# Mutating a minibinder against a DUF3168 protein

The target is a DUF3168 domain-containing protein from Actinomycetaceae.

Target sequence: MTTSDVAVIKALGGVLGVPVFGEVPGDRPKRFVTVERVAGKCGRIIDKPTFAIQAWAESKAEASKLAQEAADAFNDLPATVAQLGAADVVSIYSFPDPESRSARYQLTANAVFIKNNLPLKGEEDG

Starting binder: SEESAAEEYARLKREVILEIKELAERRFPPEVARRFRELYREGRYFEMLRLIMEYKPRFPAFSREFREVKARILKERLLAMLERYE

The two are predicted to dock like this:
Amino acid sequence: MTTSDVAVIKALGGVLGVPVFGEVPGDRPKRFVTVERVAGKCGRIIDKPTFAIQAWAESKAEASKLAQEAADAFNDLPATVAQLGAADVVSIYSFPDPESRSARYQLTANAVFIKNNLPLKGEEDG
Amino acid sequence: SEESAAEEYARLKREVILEIKELAERRFPPEVARRFRELYREGRYFEMLRLIMEYKPRFPAFSREFREVKARILKERLLAMLERYE
């Protein structure tokens, strides 16, 4: 069984043109996305996580564009990701990192996951 | 009843994926539509989404109808079904 954050990291990594991580890596690419679960009710059958998704880039304009791309991708994940029933980015905002020169935008995003492994006809990964 | 919920969920997910494939067949050029059909047949839904993200901005009719399919099946039916179990 895949946890909700691992599923989102994998799906966004397969769709976006930048690396996607569960935490800020030691060797930072020039452009990347992080996904962290920050809240949400985890029931017995259904998990309703809230994620902080961060788009990191070398400029505010690049980070803003990457954040828009990540938001569009996240909102579309339920169309094809088996365990994801709903996804909604609720805010996008500039969130500069005061300790680094990297520009950063943050998404606050909600999702609904079904916790049981529900096989779809065929495999999700190619 | 948990098994029934899981079966209904899976059925709705298969339905939305099928409708997306059929929408792509109607709205995209033949070579792109053929790619969607191949990916759907092979269950490579991850690559279908990547293709959607690539072509959606260039095809407004697909983009609009894709949003409508998602609202009808995911928001109105699948999410409503899940709320009965929360």
């Amino acid at each position: 069984m895949t946890t909700s954050d691992v599923a989102v990291i994998k799906a966004l990594g397969g769709v976006l043109g930048v690396p996607v991580f569960g935490e800020v890596p030691g060797d930072r690419p020039k452009r990347f996305v992080t996904v962290e679960r920050v809240a949400g009710k985890c029931g017995r059958i259904i998990d309703k996580p809230t994620f902080a998704i961060q788009a990191w880039a070398e400029s505010k304009a690049e980070a803003s564009k990457l954040a828009q791309e990540a938001a569009d991708a996240f909102n579309d994940l339920p169309a094809t990701v088996a365990q994801l029933g709903a996804a909604d980015v609720v805010s996008i905002y500039s969130f500069p990192d005061p300790e680094s020169r990297s520009a950063r935008y943050q998404l606050t995003a909600n999702a609904v996951f079904i916790k049981n492994n529900l096989p779809l006809k065929g495999e999700e990964d190619g | 009843s948990e098994e029934s919920a899981a079966e209904e969920y899976a059925r709705l997910k298969r339905e939305v994926i099928l409708e997306i494939k059929e929408l792509a067949e109607r709205r995209f050029p033949p070579e792109v539509a053929r790619r969607f059909r191949e990916l759907y047949r092979e269950g490579r839904y991850f690559e279908m989404l990547r293709l959607i993200m690539e072509y959606k901005p260039r095809f407004p009719a697909f983009s609009r109808e894709f949003r409508e399919v998602k609202a009808r099946i995911l928001k109105e039916r699948l999410l409503a079904m899940l709320e009965r179990y929360e």

All structures and effects on binding described here come from computation and have not been measured.

## Binder helices 3 and 4

For the binder carrying R50M/L74Y, predicted association with the target is strongly disfavored relative to the starting design, our baseline. Binder Met50, like the arginine before it, only grazes target Gly14 and Val15. Binder Tyr74 keeps leucine's contact with target Pro78 and adds Ala79, but binder Leu78 leaves target Gly85. The larger ring may disturb helix 4, though either mutation could be responsible.

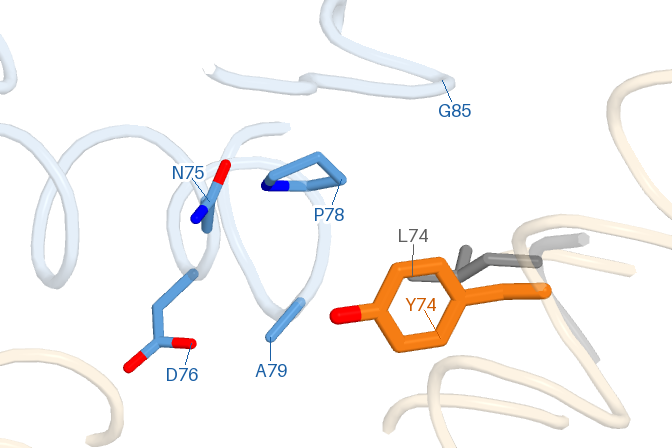
L74Y near target Pro78 and Ala79, with the old side chain gray, the new one orange and target residues blue. The close-ups each come from a single predicted structure, whose polar contacts are dashed; a bond that most other predictions lack is treated as absent in the text.

Engineered into the baseline, L49V/F66H greatly loosens predicted binding. Binder Leu49 reaches target Val15, Asp76, Leu77 and Thr80, whereas the shorter valine keeps only Val15 and Thr80. Binder Phe66 lies against target Asp76 and Ala79, while histidine merely brushes Asp76. Both mutations thin the packing around that aspartate, a plausible cause.

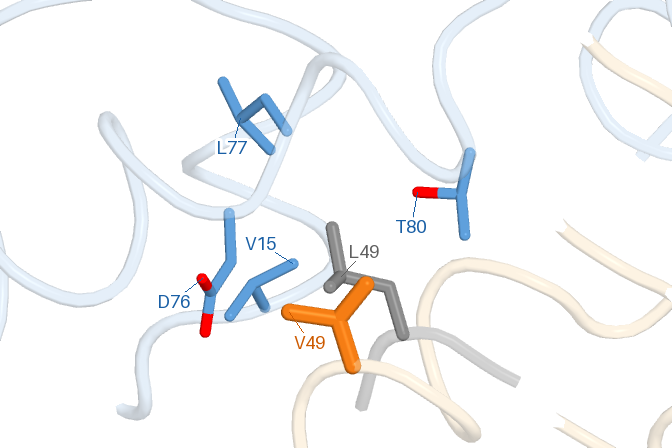
L49V beside target Val15, Asp76, Leu77 and Thr80.

## Helix 1 and the edges of the interface

With A10V/I17M, predicted binding goes up. Binder Ala10 scarcely reaches target Leu120, while valine settles against Pro119, adding nonpolar contact with that loop. Binder Met17 rests on target Thr80 as isoleucine did. The mutations cannot be credited separately, and both enter the baseline.

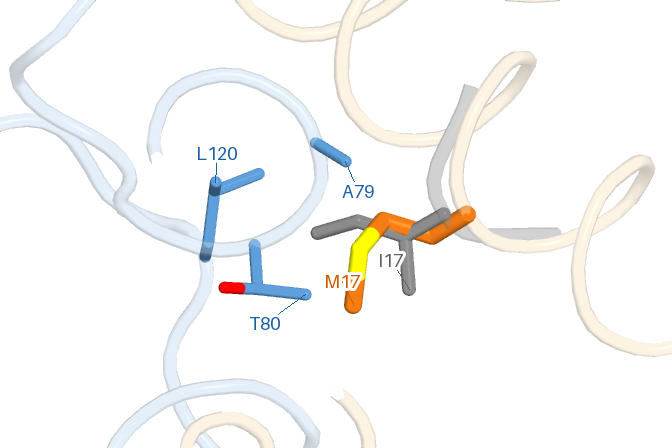
I17M near target Ala79 and Thr80.

Comparing G43L/Y85F with the baseline, the predicted advantage goes to the baseline by a wide margin. Binder Gly43 skims the target's tail from Gly122 to Asp125, and leucine makes no lasting contact. Binder residue 85 trades a faint touch on target Ile46 for packing on Ile45. Glycine permits backbone angles that leucine resists, so the binder's loop may be strained.

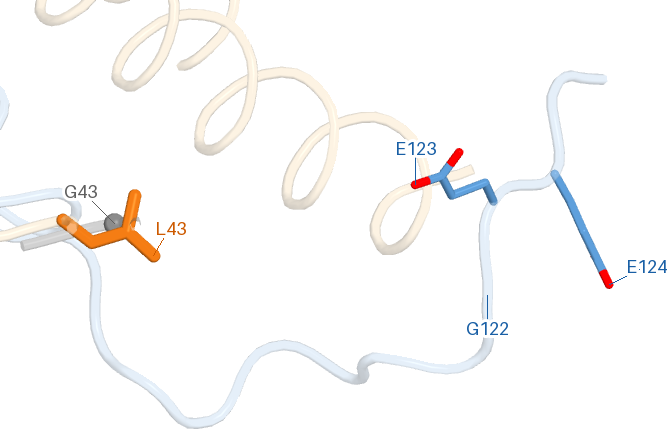
G43L near target Gly122, Glu123 and Glu124.

The M17F/L79E variant's modelled grip on the target is much looser than before. Binder Phe17 keeps target Thr80 and adds Ala79. Binder Leu79 covers target Ala86 and Val112, but glutamate keeps only Ala86. A charge on this nonpolar strand surface is probably costly, although the ring at 17 may contribute.

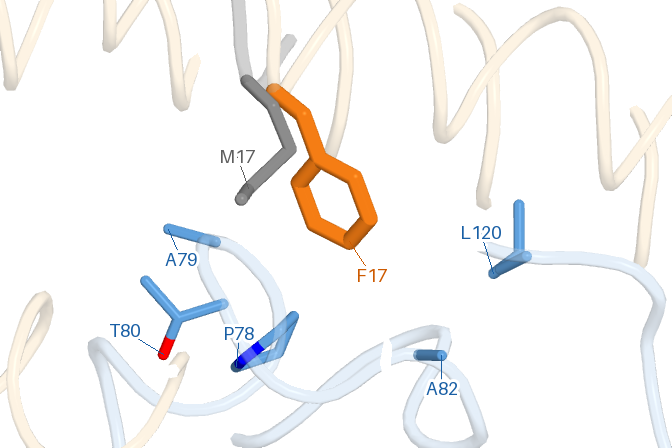
M17F beside target Ala79 and Thr80.

For K56R/Y85W, predicted association is on par with the baseline. Binder Lys56 forms salt bridges with target Asp72 and Asp76, and arginine retains only the one to Asp76. Binder Trp85 spreads over target Ile45, Ile46 and Ile114, where tyrosine hardly made contact. The changes may offset each other or may both matter little, and neither is kept.

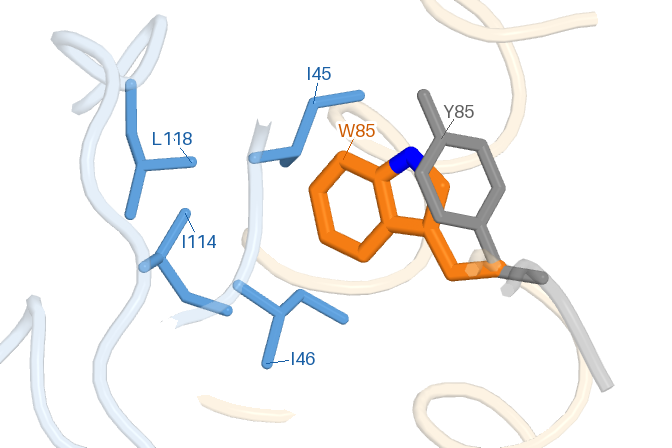
Y85W beside target Ile45, Ile46 and Ile114.

## Facing target residues 10–15 and 72–84

Introducing M53R/E86A sharply weakens predicted binding. In the baseline, binder Met53 sits on target Val15 and Ala73, and binder Glu86 lightly touches target Ile46. The variant has no reliable docked position, so its contacts are unknown. Burying arginine's charge in methionine's nonpolar site is one possible explanation.

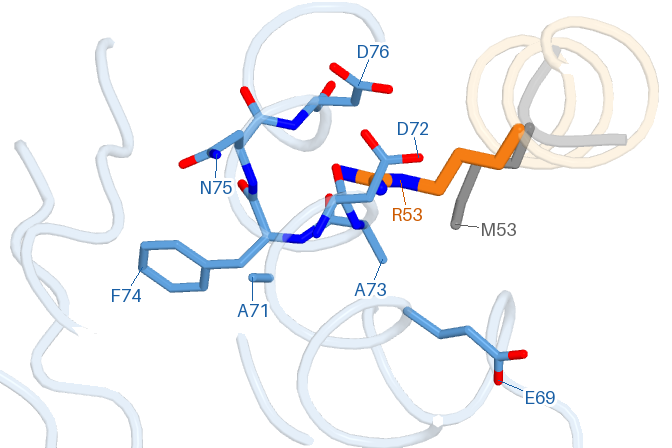
M53R laid onto the earlier design's pose, near target Asp72, Ala73 and Asp76.

With K13M/E83Y, predicted binding falls steeply, and the binder again cannot be placed with confidence. Binder Lys13 donates hydrogen bonds to the backbone of target Pro78, Val81 and Leu84, around the end of a helix, where exposed carbonyls welcome a positive charge. Methionine's side chain cannot do this. Binder Glu83 has no lasting target contact, making the lysine the likelier loss.

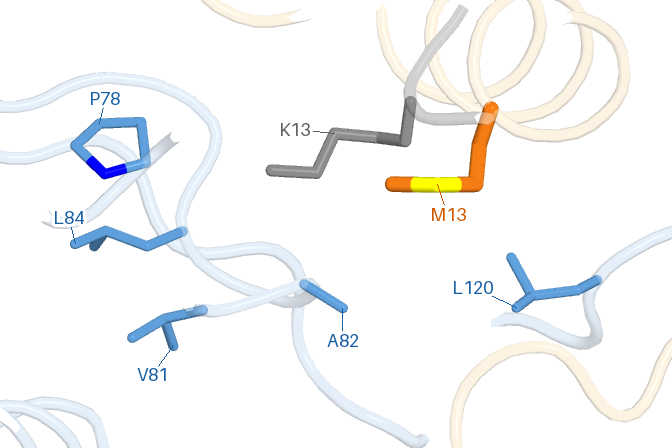
K13M near target Pro78, Val81 and Leu84.

Between Y45K/F46Y and the baseline, the predicted advantage goes to the variant. Binder Lys45 keeps tyrosine's contact with target Thr80 but drops Glu123. Binder Tyr46 stays on target Lys10, Ala11 and Gly14 while exchanging Val81 for Val15, which binder Arg50 now also packs against. Closer coverage of that helix may help, as may a positive charge near the target's acidic tail. Both mutations are carried forward.

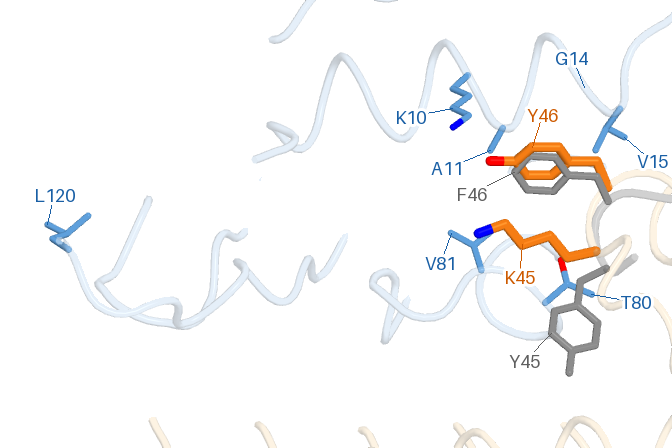
F46Y and Y45K near target Lys10, Ala11, Gly14, Val15 and Thr80.

The M53W/L78V variant is predicted to hold the target far more loosely. Binder Trp53 adds target Val15 and Glu69 to methionine's Asp72 and Ala73, and binder Val78 stays on target Gly85. However, binder Tyr46 loses target Gly14 and binder Arg50 loses target Val15. The bulky indole may gain its contacts at its neighbors' expense.

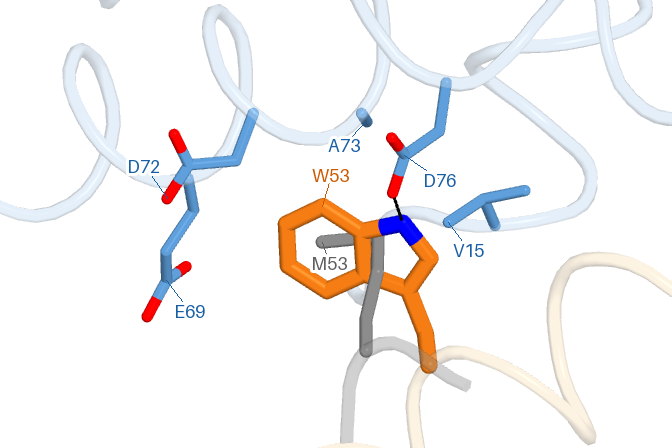
M53W beside target Val15, Glu69, Asp72 and Ala73.

For M17A/L78G, predicted association is disfavored relative to the baseline. Binder Ala17 gives up target Thr80 and only grazes Ala79, binder Gly78 loses target Gly85, and the binder shifts position. Both mutations remove nonpolar surface, and glycine also tends to destabilize helices.

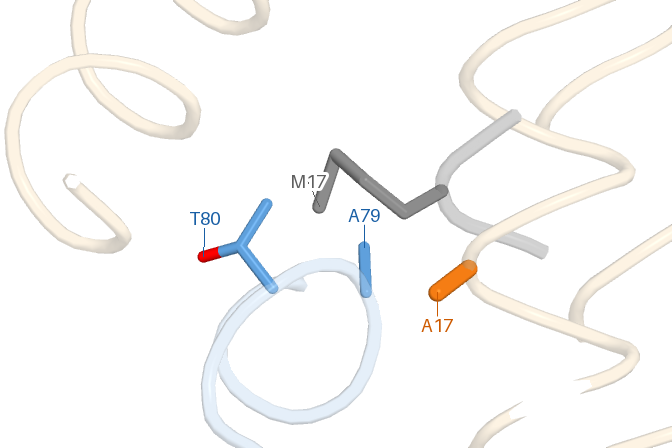
M17A near target Ala79 and Thr80.

## The target's strands and neighboring surfaces

Built into the baseline, E2V/L78V preserves predicted binding and is not adopted. Binder residue 2 loses its salt bridge to target Arg44 and just brushes Ile45, while Val78 has less contact with target Gly85 than leucine. That salt bridge therefore seems dispensable. Since L78V is tolerated here, tryptophan becomes the likelier problem in M53W/L78V.

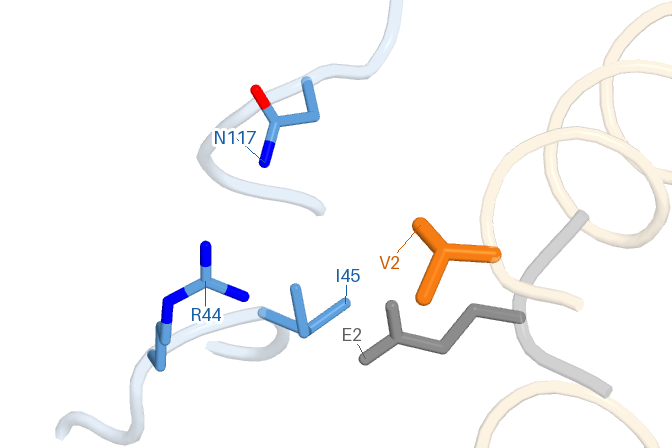
E2V near target Arg44 and Ile45.

With L49H/Y85W, predicted binding stays about level, so the baseline stands. Binder His49 keeps leucine's contacts with target Val15, Asp76 and Leu77 and adds hydrogen bonds to Thr80 and the Ala73 backbone. Binder Trp85 keeps target Ile45 and swaps Ile46 for Ile114. The new hydrogen bonds may only repay the cost of stripping water from histidine.

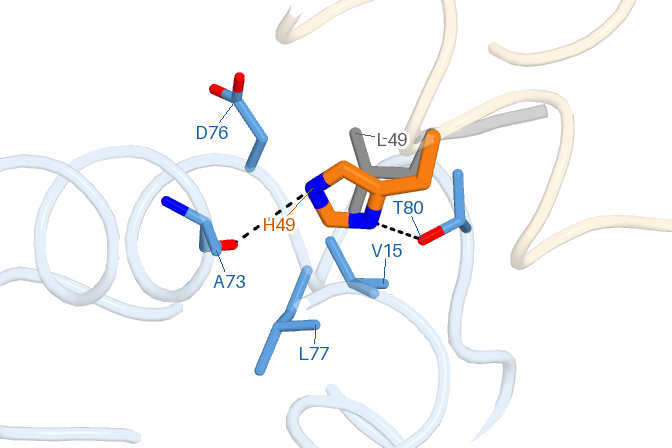
L49H beside target Val15, Ala73, Asp76, Leu77 and Thr80.

## Charged and aromatic side chains on helices 1 and 3

Set against K13I/R50L, the baseline has a large predicted advantage, and the variant finds no dependable binding position. Isoleucine cannot reproduce binder Lys13's hydrogen bonds to the target backbone. Nor can leucine replace the one that binder Arg50 now makes to the backbone of target Gly14. Either loss could matter, and the first echoes K13M.

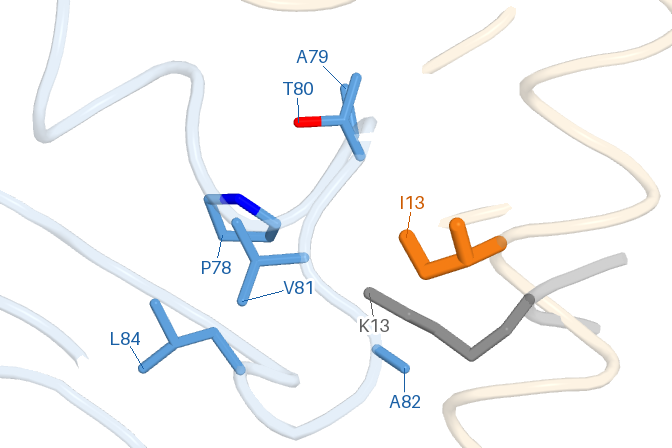
K13I laid onto the earlier design's pose, near target Pro78, Val81 and Leu84.

The K45R/Y46Q variant's computed grip is looser than the baseline's. Binder Arg45 lies on target Thr80 just as lysine does. Binder Gln46, however, only skims target Lys10, Gly14 and Asp125, where tyrosine covered Lys10, Ala11, Gly14 and Val15. Losing the ring is the more likely cause, since a flat aromatic face suits small residues such as alanine and glycine.

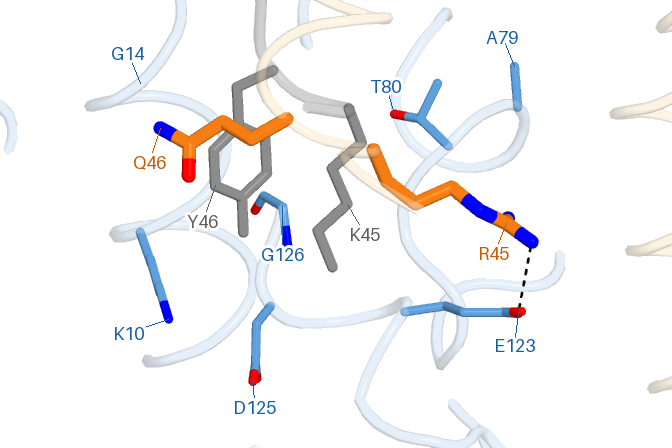
Y46Q and K45R near target Lys10, Gly14 and Thr80.

For R50Y/K56R, association is predicted to be strongly disfavored. Binder Tyr50 loses arginine's hydrogen bond to target Gly14 and makes only slight contact with Val15. Binder Arg56 again keeps target Asp76 but not Asp72. K56R was tolerated alongside Y85W, so suspicion falls on position 50.

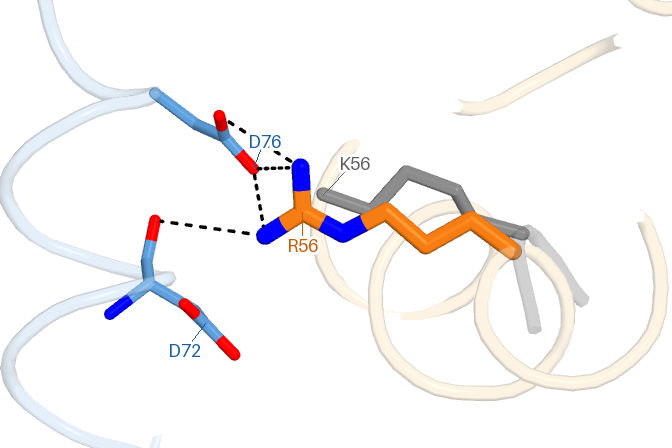
K56R near target Asp72 and Asp76.

## The target's loops and the central patch

Added to the baseline, A6L/V16N tightens predicted binding. Binder Ala6 makes no consistent contact, whereas leucine reaches target Asn116. Binder Asn16 remains marginal, brushing target Pro78 as well as the Ala79 that valine grazed. Binder Lys70 also trades its salt bridge with target Asp76 for a hydrogen bond to the Asn75 backbone. Leucine's added packing is a reasonable explanation, though untested alone, and both mutations are kept.

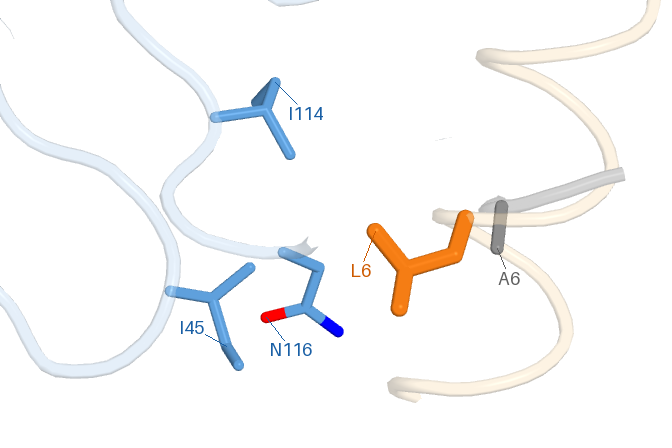
A6L near target Ile45, Ile114 and Asn116.

With M53F/E86S, predicted binding goes down. Binder Phe53 meets the same target residues as methionine, Val15, Asp72 and Ala73, yet binder Tyr46 and Arg50 lose the same packing as with Trp53. This again suggests that a ring crowds the site. Binder Ser86 also replaces glutamate's salt bridge to target Lys48 with a hydrogen bond and loses target Ile46.

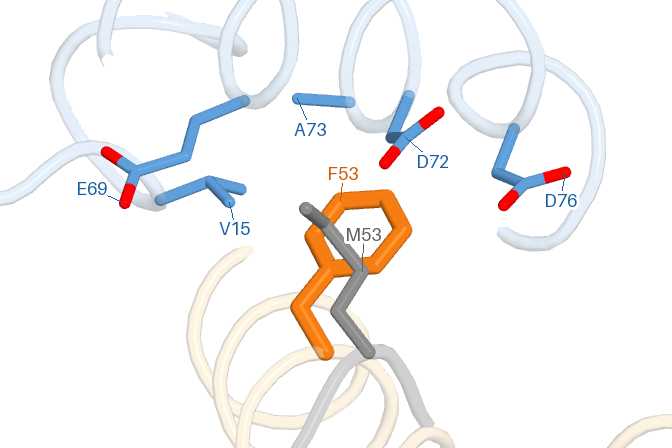
M53F beside target Val15, Asp72 and Ala73.

Comparing K13Y/L74V with the baseline, the prediction favors the baseline. Binder Tyr13 hydrogen-bonds to target Glu123 and the Thr80 backbone but abandons lysine's bonds to Pro78, Val81 and Leu84. Binder residue 74 moves from target Pro78 to Gly85, and binder Tyr9 loses its hold on that glycine. The new contacts apparently do not make up for the old.

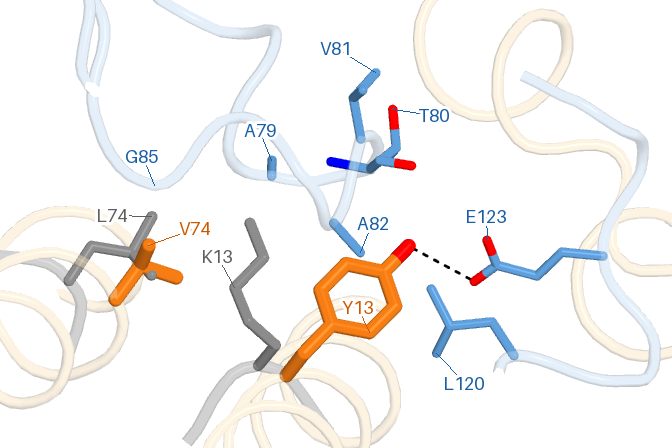
K13Y and L74V near target Thr80, Ala82, Gly85 and Glu123.

## What the target wants from a binder

The best design carries A6L/A10V/V16N/I17M/Y45K/F46Y. Its interface is modelled with confidence, and it is predicted to bind far better than the start.

Final binder: SEESALEEYVRLKRENMLEIKELAERRFPPEVARRFRELYREGRKYEMLRLIMEYKPRFPAFSREFREVKARILKERLLAMLERYE

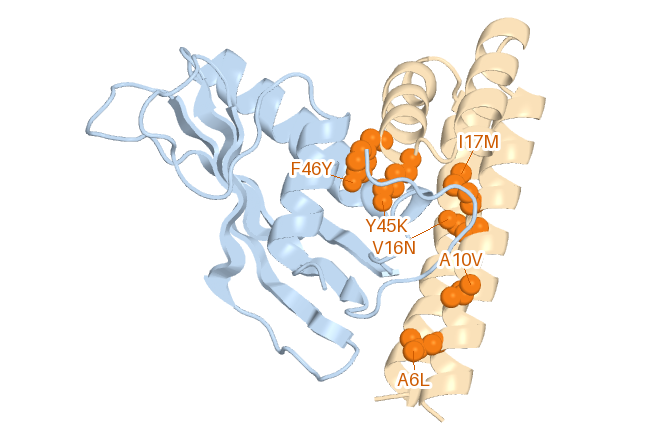
The final complex, with the target pale blue, the binder pale orange and side chains that differ from the start as orange spheres.

Because mutations came in pairs, preferences at single positions are inferences. The predictions favor binder side chains that hydrogen-bond to the target's backbone: Lys13 at target Pro78, Val81 and Leu84, and Arg50 at target Gly14. Every variant replacing either fares worse. Binder Tyr9, never varied, similarly engages target Ala82 and Gly85.

For packing, they favor an aromatic ring at binder 46 over target Lys10 to Val15, flexible methionines at binder 17 and 53, and enough reach at binder 49, from leucine or histidine, to meet target Leu77. They also favor leucine at binder 79 against target Ala86 and Val112, and modest nonpolar groups at binder 6 and 10 along the loop from target Asn116 to Leu120. Lysine or arginine at binder 56 pairs with target Asp76, while binder 2 and 85 appear tolerant.

The predictions argue against charge at binder 53 or 79, rings at 53, replacing Gly43 with leucine, and trimming 17 and 78 to the smallest residues. Extra contacts seem to be worth little when they displace the ones that hold the binder in place.